User: An arginine stands out from a helix of my target, a JAB domain-containing protein from Alphaproteobacteria. How does this 81-residue minibinder meet it?

Target: MIIRISSGVFESLQTEAQKAHPHECCGLVTGKPGLIEAVVPARNVSPHPATSFEIDPGTLMRTQRDVRAEQRHVIGHYHSHPNGSAEPSPRDAARAVHNGQLWLILADGAVTGWEVVGQREADDPRDDGCVHGRFLPVQLLSA

Starting binder: MIRESEVVAALVYKDSVDGEVYALVKLRSGFILEYLIRDPEARRAALELFPDDYDIDSPEGIAKFMEFRRRFPGLELTRER

Computed backbone of the complex, before any changes:
């Protein structure tokens, strides 16, 4: 999967991660197929925000309504890892339910992208960078 | 069939493009279900009970939404996300 992301969006994501530190930030990214055009920050409503995230359901739902009215899409969601890990966690893998979803992770000033795939068997021989048998790396390109 | 314990939030709105009234329902599983509210009495009740500034993300709000669903059981599922 290849996803283009504008430099303004990239800067906005870095700002959100910095503002929330040492808590995880989270939110949505919106745009057109294959292109992230905007960031929709959300309140992290997790009871443990330093180590987990939960996107405010109101923001999630209103964004779904609003993109429909604008003929745009929710492209994916993002959250930050204050511990600096650029990979999805085992907790992230346990929560990934929609194959094909894009997850962005913000860590140490970087943005990484991950596509949710069907759960792989522990002995799957593929060497394609899959993490926890659930996430394939996504190529993020500046638009 | 949706049980109340599966619902984490909902949103009722009138779509500005097609003029229809929808209910989005977010489940603990992570899915969002979209329902179309066609019955005129149900449409009026939904917009009265759940105006834009009413949050359906508390136990009280969810219970009120589930009571609305029991009163108007014919909501049409149009999309699962």
């Amino acid at each position: 999967m290849i996803i283009r992301i504008s430099s303004g969006v990239f800067e906005s994501l870095q700002t959100e991660a910095q503002k929330a530190h040492p808590h995880e930030c989270c939110g949505l990214v919106t745009g057109k197929p294959g292109l992230i055009e905007a960031v929709v920050p959300a309140r992290n409503v997790s009871p443990h925000p330093a180590t987990s995230f939960e996107i405010d359901p109101g923001t999630l739902m209103r964004t779904q309504r609003d993109v429909r009215a604008e003929q745009r899409h929710v492209i994916g969601h993002y959250h930050s890892h204050p511990n600096g890990s650029a990979e999805p966690s085992p907790r992230d893998a346990a929560r990934a339910v929609h194959n094909g979803q894009l997850w962005l992770i913000l860590a140490d000033g970087a943005v990484t992208g991950w596509e949710v795939v069907g759960q792989r068997e522990a002995d799957d021989p593929r060497d394609d960078g899959c993490v926890h048998g659930r996430f394939l790396p996504v190529q993020l390109l500046s638009a | 069939m949706i049980r109340e314990s599966e619902v984490v939030a909902a949103l009722v709105y009138k779509d500005s493009v097609d003029g229809e009234v929808y209910a989005l329902v977010k489940l603990r599983s992570g899915f969002i279900l979209e329902y179309l509210i066609r019955d005129p009495e149900a449409r009026r009740a939904a917009l009265e009970l759940f105006p834009d500034d009413y949050d359906i993300d508390s136990p009280e709000g969810i219970a009120k939404f589930m009571e609305f669903r029991r009163r108007f059981p014919g909501l049409e599922l149009t999309r699962e996300r």

Model: All structures and outcomes here are computed, not measured in an assay. That arginine, target R68, forms salt bridges with binder D15, D18 and E34 and a hydrogen bond with binder Y22. The binder's strands also cover the target's hydrophobic P57, L60 and M61 and reach its loop residue H98. The starting binder is our reference until a step improves on it.

User: True or false: the replacement F31R weakens predicted binding.

Model: True, it weakens. Binder F31, on strand 3, rests against target H98. The arginine variant cannot be placed reliably, so a need for that ring contact is only an inference.

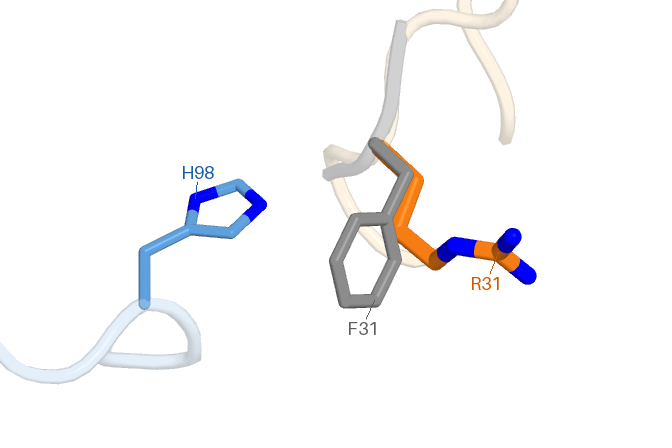
F31R overlaid on the earlier pose near target H98, with the old side chain gray, the new one orange and target residues blue. Throughout, dashed lines are the polar contacts of just the one model drawn; the description keeps to bonds found in a majority of the models.

User: True or false: R81L is predicted to bind less tightly than the reference.

Model: False; it is predicted to bind far more tightly and becomes the reference. Binder R81, on strand 4, holds a positive charge near target R68. Leucine removes that likely repulsion, lies against target Q64 and keeps the backbone hydrogen bond to target H98.

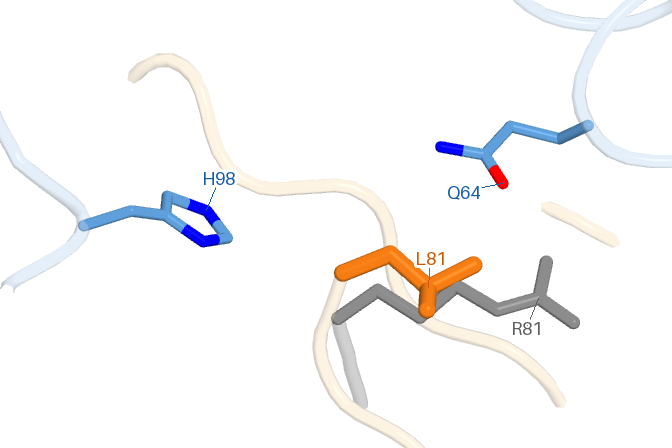
R81L with target Q64 and H98.

User: How does Y13F+S16R compare in predicted affinity?

Model: It outperforms the reference and is carried forward. Binder F13, on strand 1, meets target R65 as tyrosine does, while loop residue R16 settles against target A69, which serine only grazes. Either replacement could be responsible.

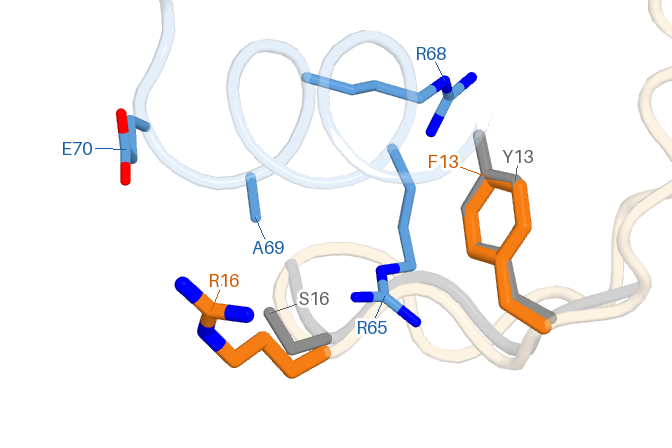
Y13F+S16R with target R65, R68, A69 and E70.

User: Does I32F+R79H reduce predicted binding?

Model: Yes, sharply. On binder strand 3, phenylalanine keeps isoleucine's contacts with target L60 and M61 and adds Q64. On strand 4, histidine removes a positive charge near target R68. Both look harmless, so the contacts leave this loss unexplained.

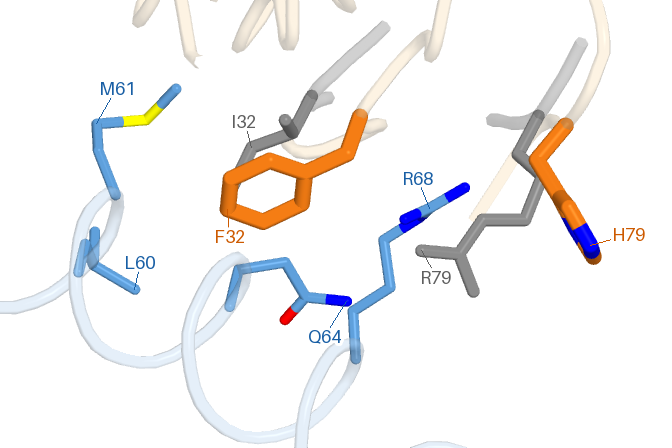
I32F+R79H with target L60, M61, Q64 and R68.

User: True or false: L81Y makes a weaker binder in the model.

Model: False; predicted binding barely shifts, and leucine stays. Tyrosine also leans on target Q64, though the backbone bond to target H98 and binder D18's salt bridge disappear. A largely hydrophobic side chain may suffice here.

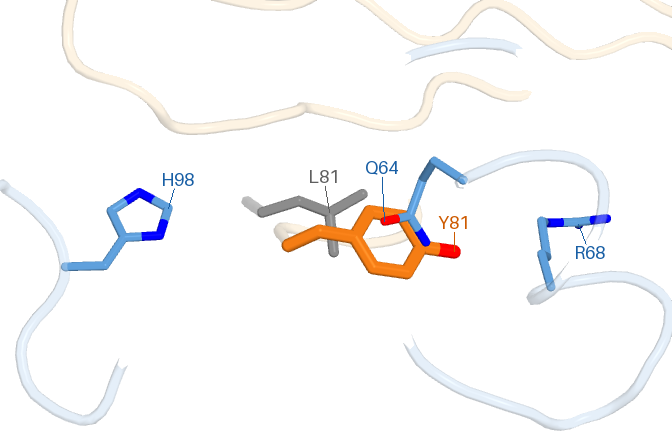
L81Y with target Q64, R68 and H98.

User: True or false: D15Y is expected to bind less tightly than the reference.

Model: True, far less tightly. Tyrosine on binder strand 1 touches target R68 and A69 and hydrogen-bonds to R68's backbone, but the salt bridges from binder D15 and D18 are gone. Packing apparently cannot substitute for charge pairing.

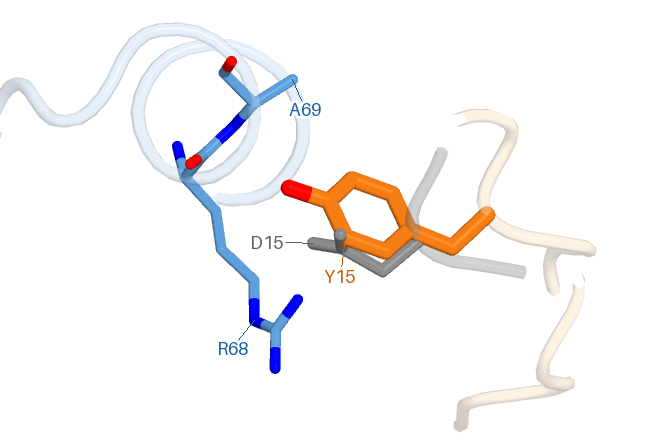
D15Y with target R68 and A69.

User: Where does R16E+F31R stand in computed affinity?

Model: Far short of the reference. Binder E16 gives up arginine's contact with target A69, and binder R31 hardly reaches target H98, where phenylalanine sits snugly. Binder L81's backbone bond to that histidine also goes. F31R is unfavorable alone, but R16E's share is unknown.

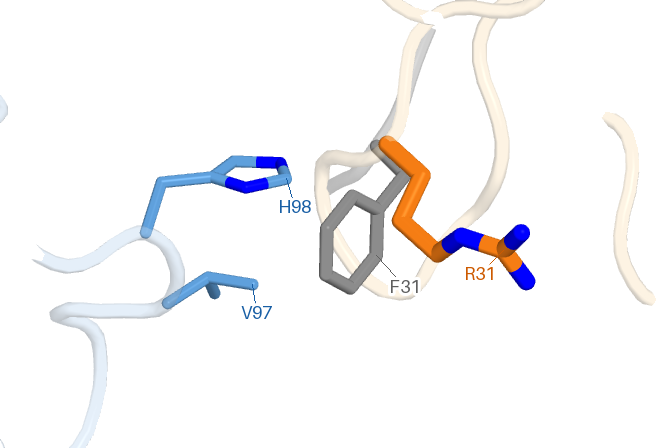
F31R with target V97 and H98.

User: Does L24D+K26F reduce modelled binding?

Model: Yes, greatly. On binder strand 2, D24 trades leucine's contact with target M61 for bonds to Q64 and R68, while F26 adds target Q64 to lysine's L60 and M61 contacts. The binder shifts, pulling its L11 and F13 out of contacts with the target helix. Charge beside the hydrophobic patch may be responsible, though neither replacement is isolated.

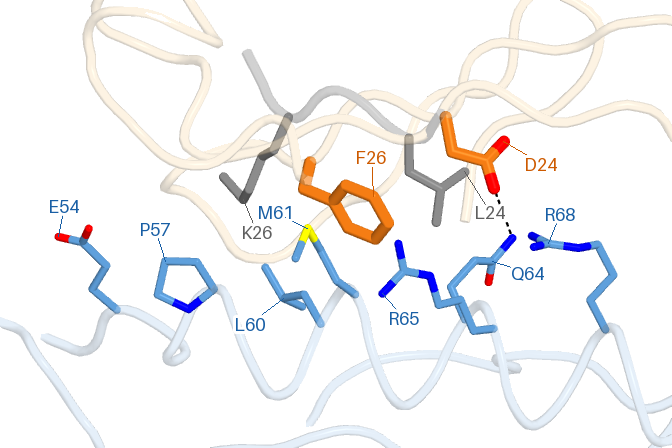
L24D+K26F with target L60, M61, Q64, R65 and R68.

User: True or false: V17S weakens computed binding.

Model: False, it strengthens it, giving a new reference. Serine in this binder loop touches target A69 as valine does, and binder F31 gains contact with target V97. The local contacts offer no clear cause.

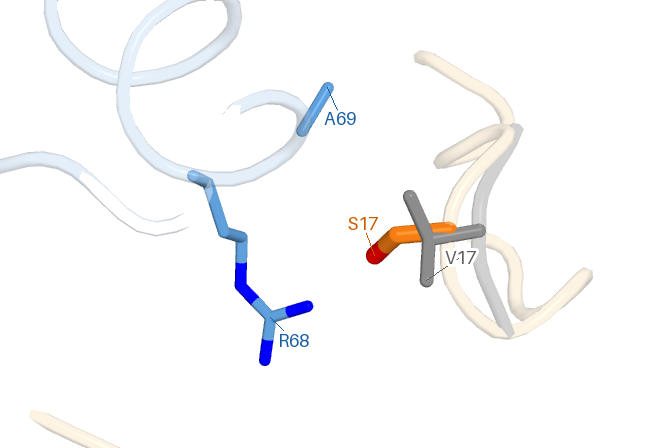
V17S with target R68 and A69.

User: True or false: L81K has a looser predicted hold than the reference.

Model: True, much looser. Lysine hydrogen-bonds to target Q64 where leucine packs, and binder residues 16 to 18 lose contacts with target A69 and R68. Restoring positive charge here probably hurts, as with the original arginine.

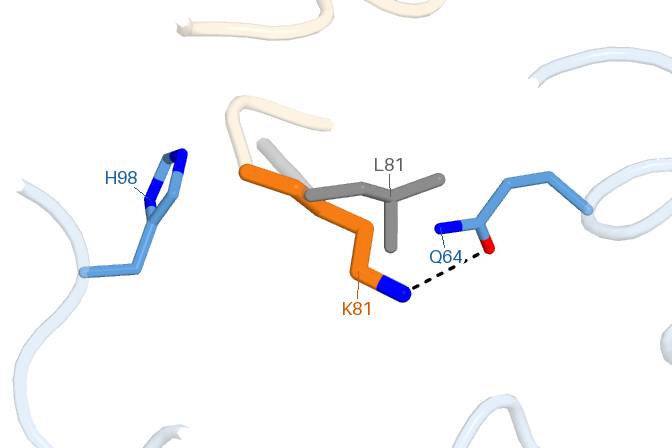
L81K with target Q64 and H98.

User: How does S29M compare in expected affinity?

Model: It matches the reference closely and is not kept. Either side chain in this binder loop only brushes target V97, and binder L81's backbone bond to target H98 is lost without evident cost.

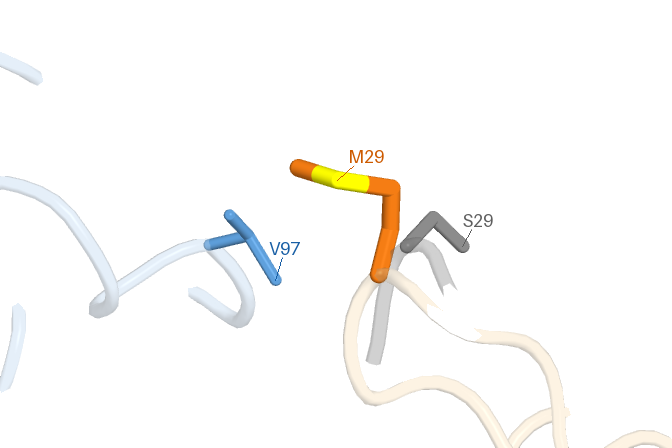
S29M with target V97.

User: Does D52E+L81Q lower predicted binding?

Model: Yes, by a wide margin. Binder loop residue 52 goes from no stable contact to skimming target R65. Binder Q81 hydrogen-bonds to target Q64 but loses leucine's packing there and the backbone bond to target H98. This fits a hydrophobic preference at 81, although D52E may contribute.

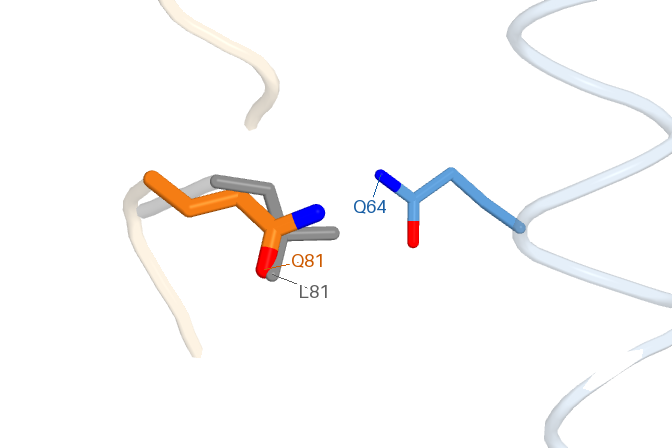
L81Q with target Q64.

User: True or false: K26L+Y54S weakens modelled binding.

Model: False, it strengthens it, and the pair joins the reference. Binder L26 adds target M61 to lysine's current contacts, P57 and L60, while binder loop position 54 has no lasting contact either way. Binder D53 also gains a backbone bond to target R62. Leucine plausibly suits the hydrophobic patch, but the effects cannot be separated.

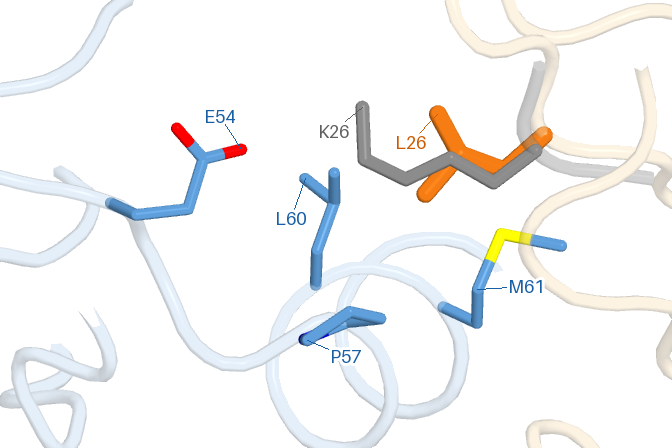
K26L with target E54, P57, L60 and M61.

User: True or false: A10Y+D57E is computed to bind less tightly than the reference.

Model: False; predicted binding is roughly equal, so the reference stands. Binder position 10, on strand 1, still scarcely meets target M61. Binder loop residue E57 gains contacts with target P57 and G58 but, like aspartate, sits near the target's negative D56.

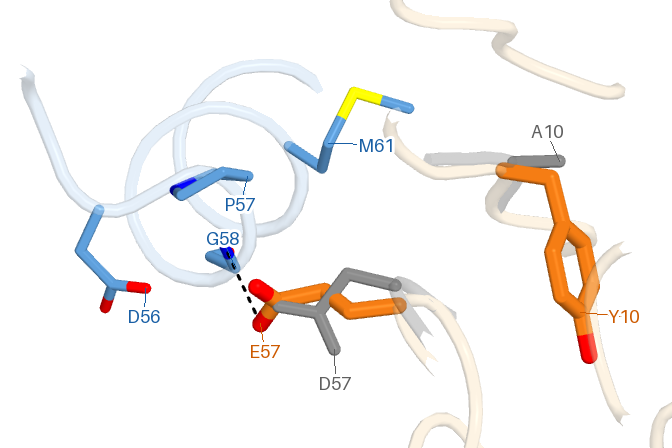
A10Y+D57E with target D56, P57, G58 and M61.

User: How does L24E fare in predicted affinity?

Model: It falls short of the reference. Binder L24 fits against target M61, Q64 and R65, whereas glutamate barely reaches them. Despite the nearby arginines, this position seems to need hydrophobic packing more than negative charge.

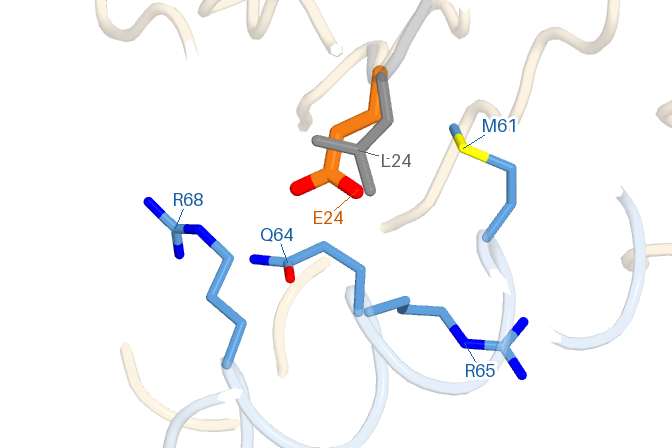
L24E with target M61, Q64, R65 and R68.

User: Does Y22D+L24Q reduce computed binding?

Model: Yes, severely. On binder strand 2, Y22 lies against and hydrogen-bonds to target R68, and L24 covers the neighboring helix surface. No dependable pose emerges for the variant, so losing those contacts is only a likely explanation.

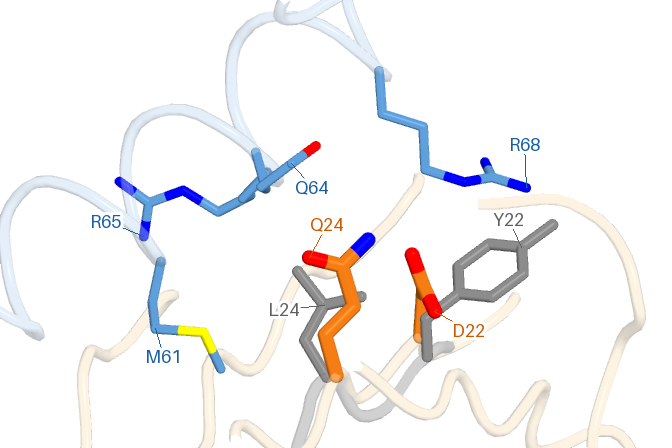
Y22D+L24Q overlaid on the earlier pose, with target M61, Q64, R65 and R68.

User: True or false: S17F makes predicted binding weaker.

Model: False; it hardly moves, and serine stays. Phenylalanine keeps the contact with target A69 and adds Q71, while binder D15 loses touch with A69. These changes may offset each other.

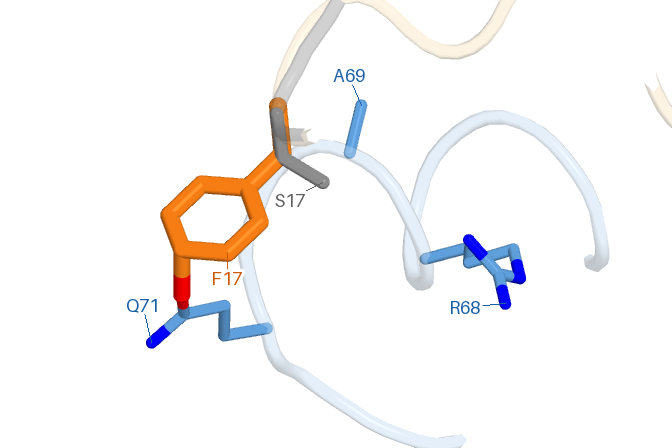
S17F with target R68, A69 and Q71.

User: True or false: D15W is modelled to bind less tightly than the reference.

Model: True, less tightly. Tryptophan lies against target R68 and A69 but cannot form aspartate's salt bridge. As with tyrosine, the missing charge is the probable cause.

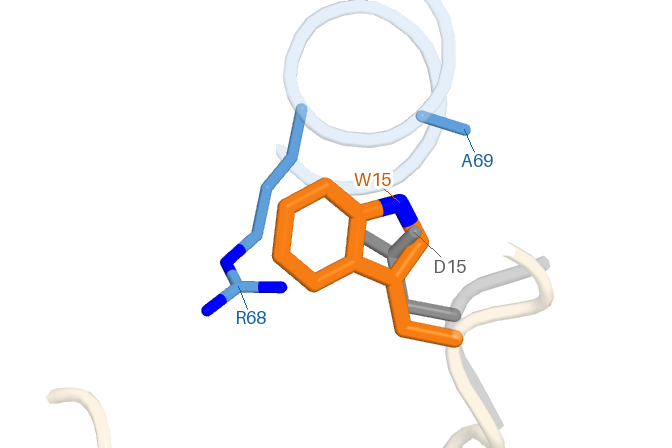
D15W with target R68 and A69.

User: How does G30N compare in computed affinity?

Model: It is about level with the reference and is not adopted. Binder G30, on strand 3, just skirts target V97 and H98. Asparagine adds a backbone hydrogen bond to H98 with no apparent benefit.

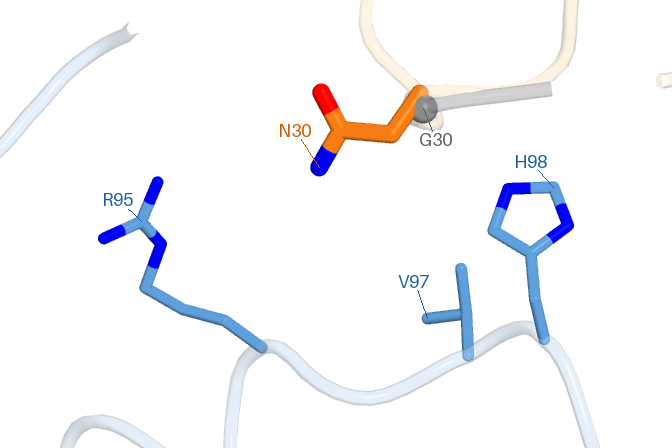
G30N with target R95, V97 and H98.

User: Which design is best overall, and what does this target want?

Model: The best carries Y13F+S16R+V17S+K26L+Y54S+R81L. It is predicted to bind far better than the start, with a confidently modelled interface.

Final binder: MIRESEVVAALVFKDRSDGEVYALVLLRSGFILEYLIRDPEARRAALELFPDDSDIDSPEGIAKFMEFRRRFPGLELTREL

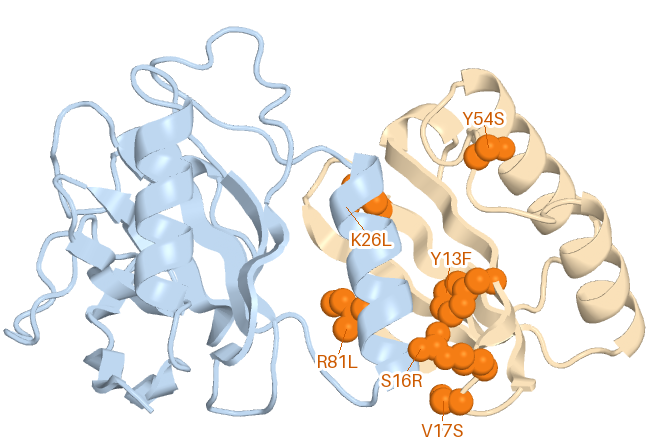
The final complex, with the target pale blue, the binder pale orange and side chains that differ from the start as orange spheres.

The predictions favor surrounding target R68 with the binder's acidic D15, D18 and E34 and its aromatic Y22. They favor aliphatic side chains at binder L11, L24, L26 and I32 over the patch around target M61, and a hydrophobic residue such as leucine or tyrosine at binder position 81. Binder rings F13 and F31 meet target R65 and H98 respectively, and binder D53 pairs with target R62 and R65.

They disfavor trading binder D15 for an aromatic residue, charge at 24, arginine at 31 and positive charge at 81. Glutamine at 24 or 81 and phenylalanine at 26 or 32 are also suspect, though each appears only alongside another replacement.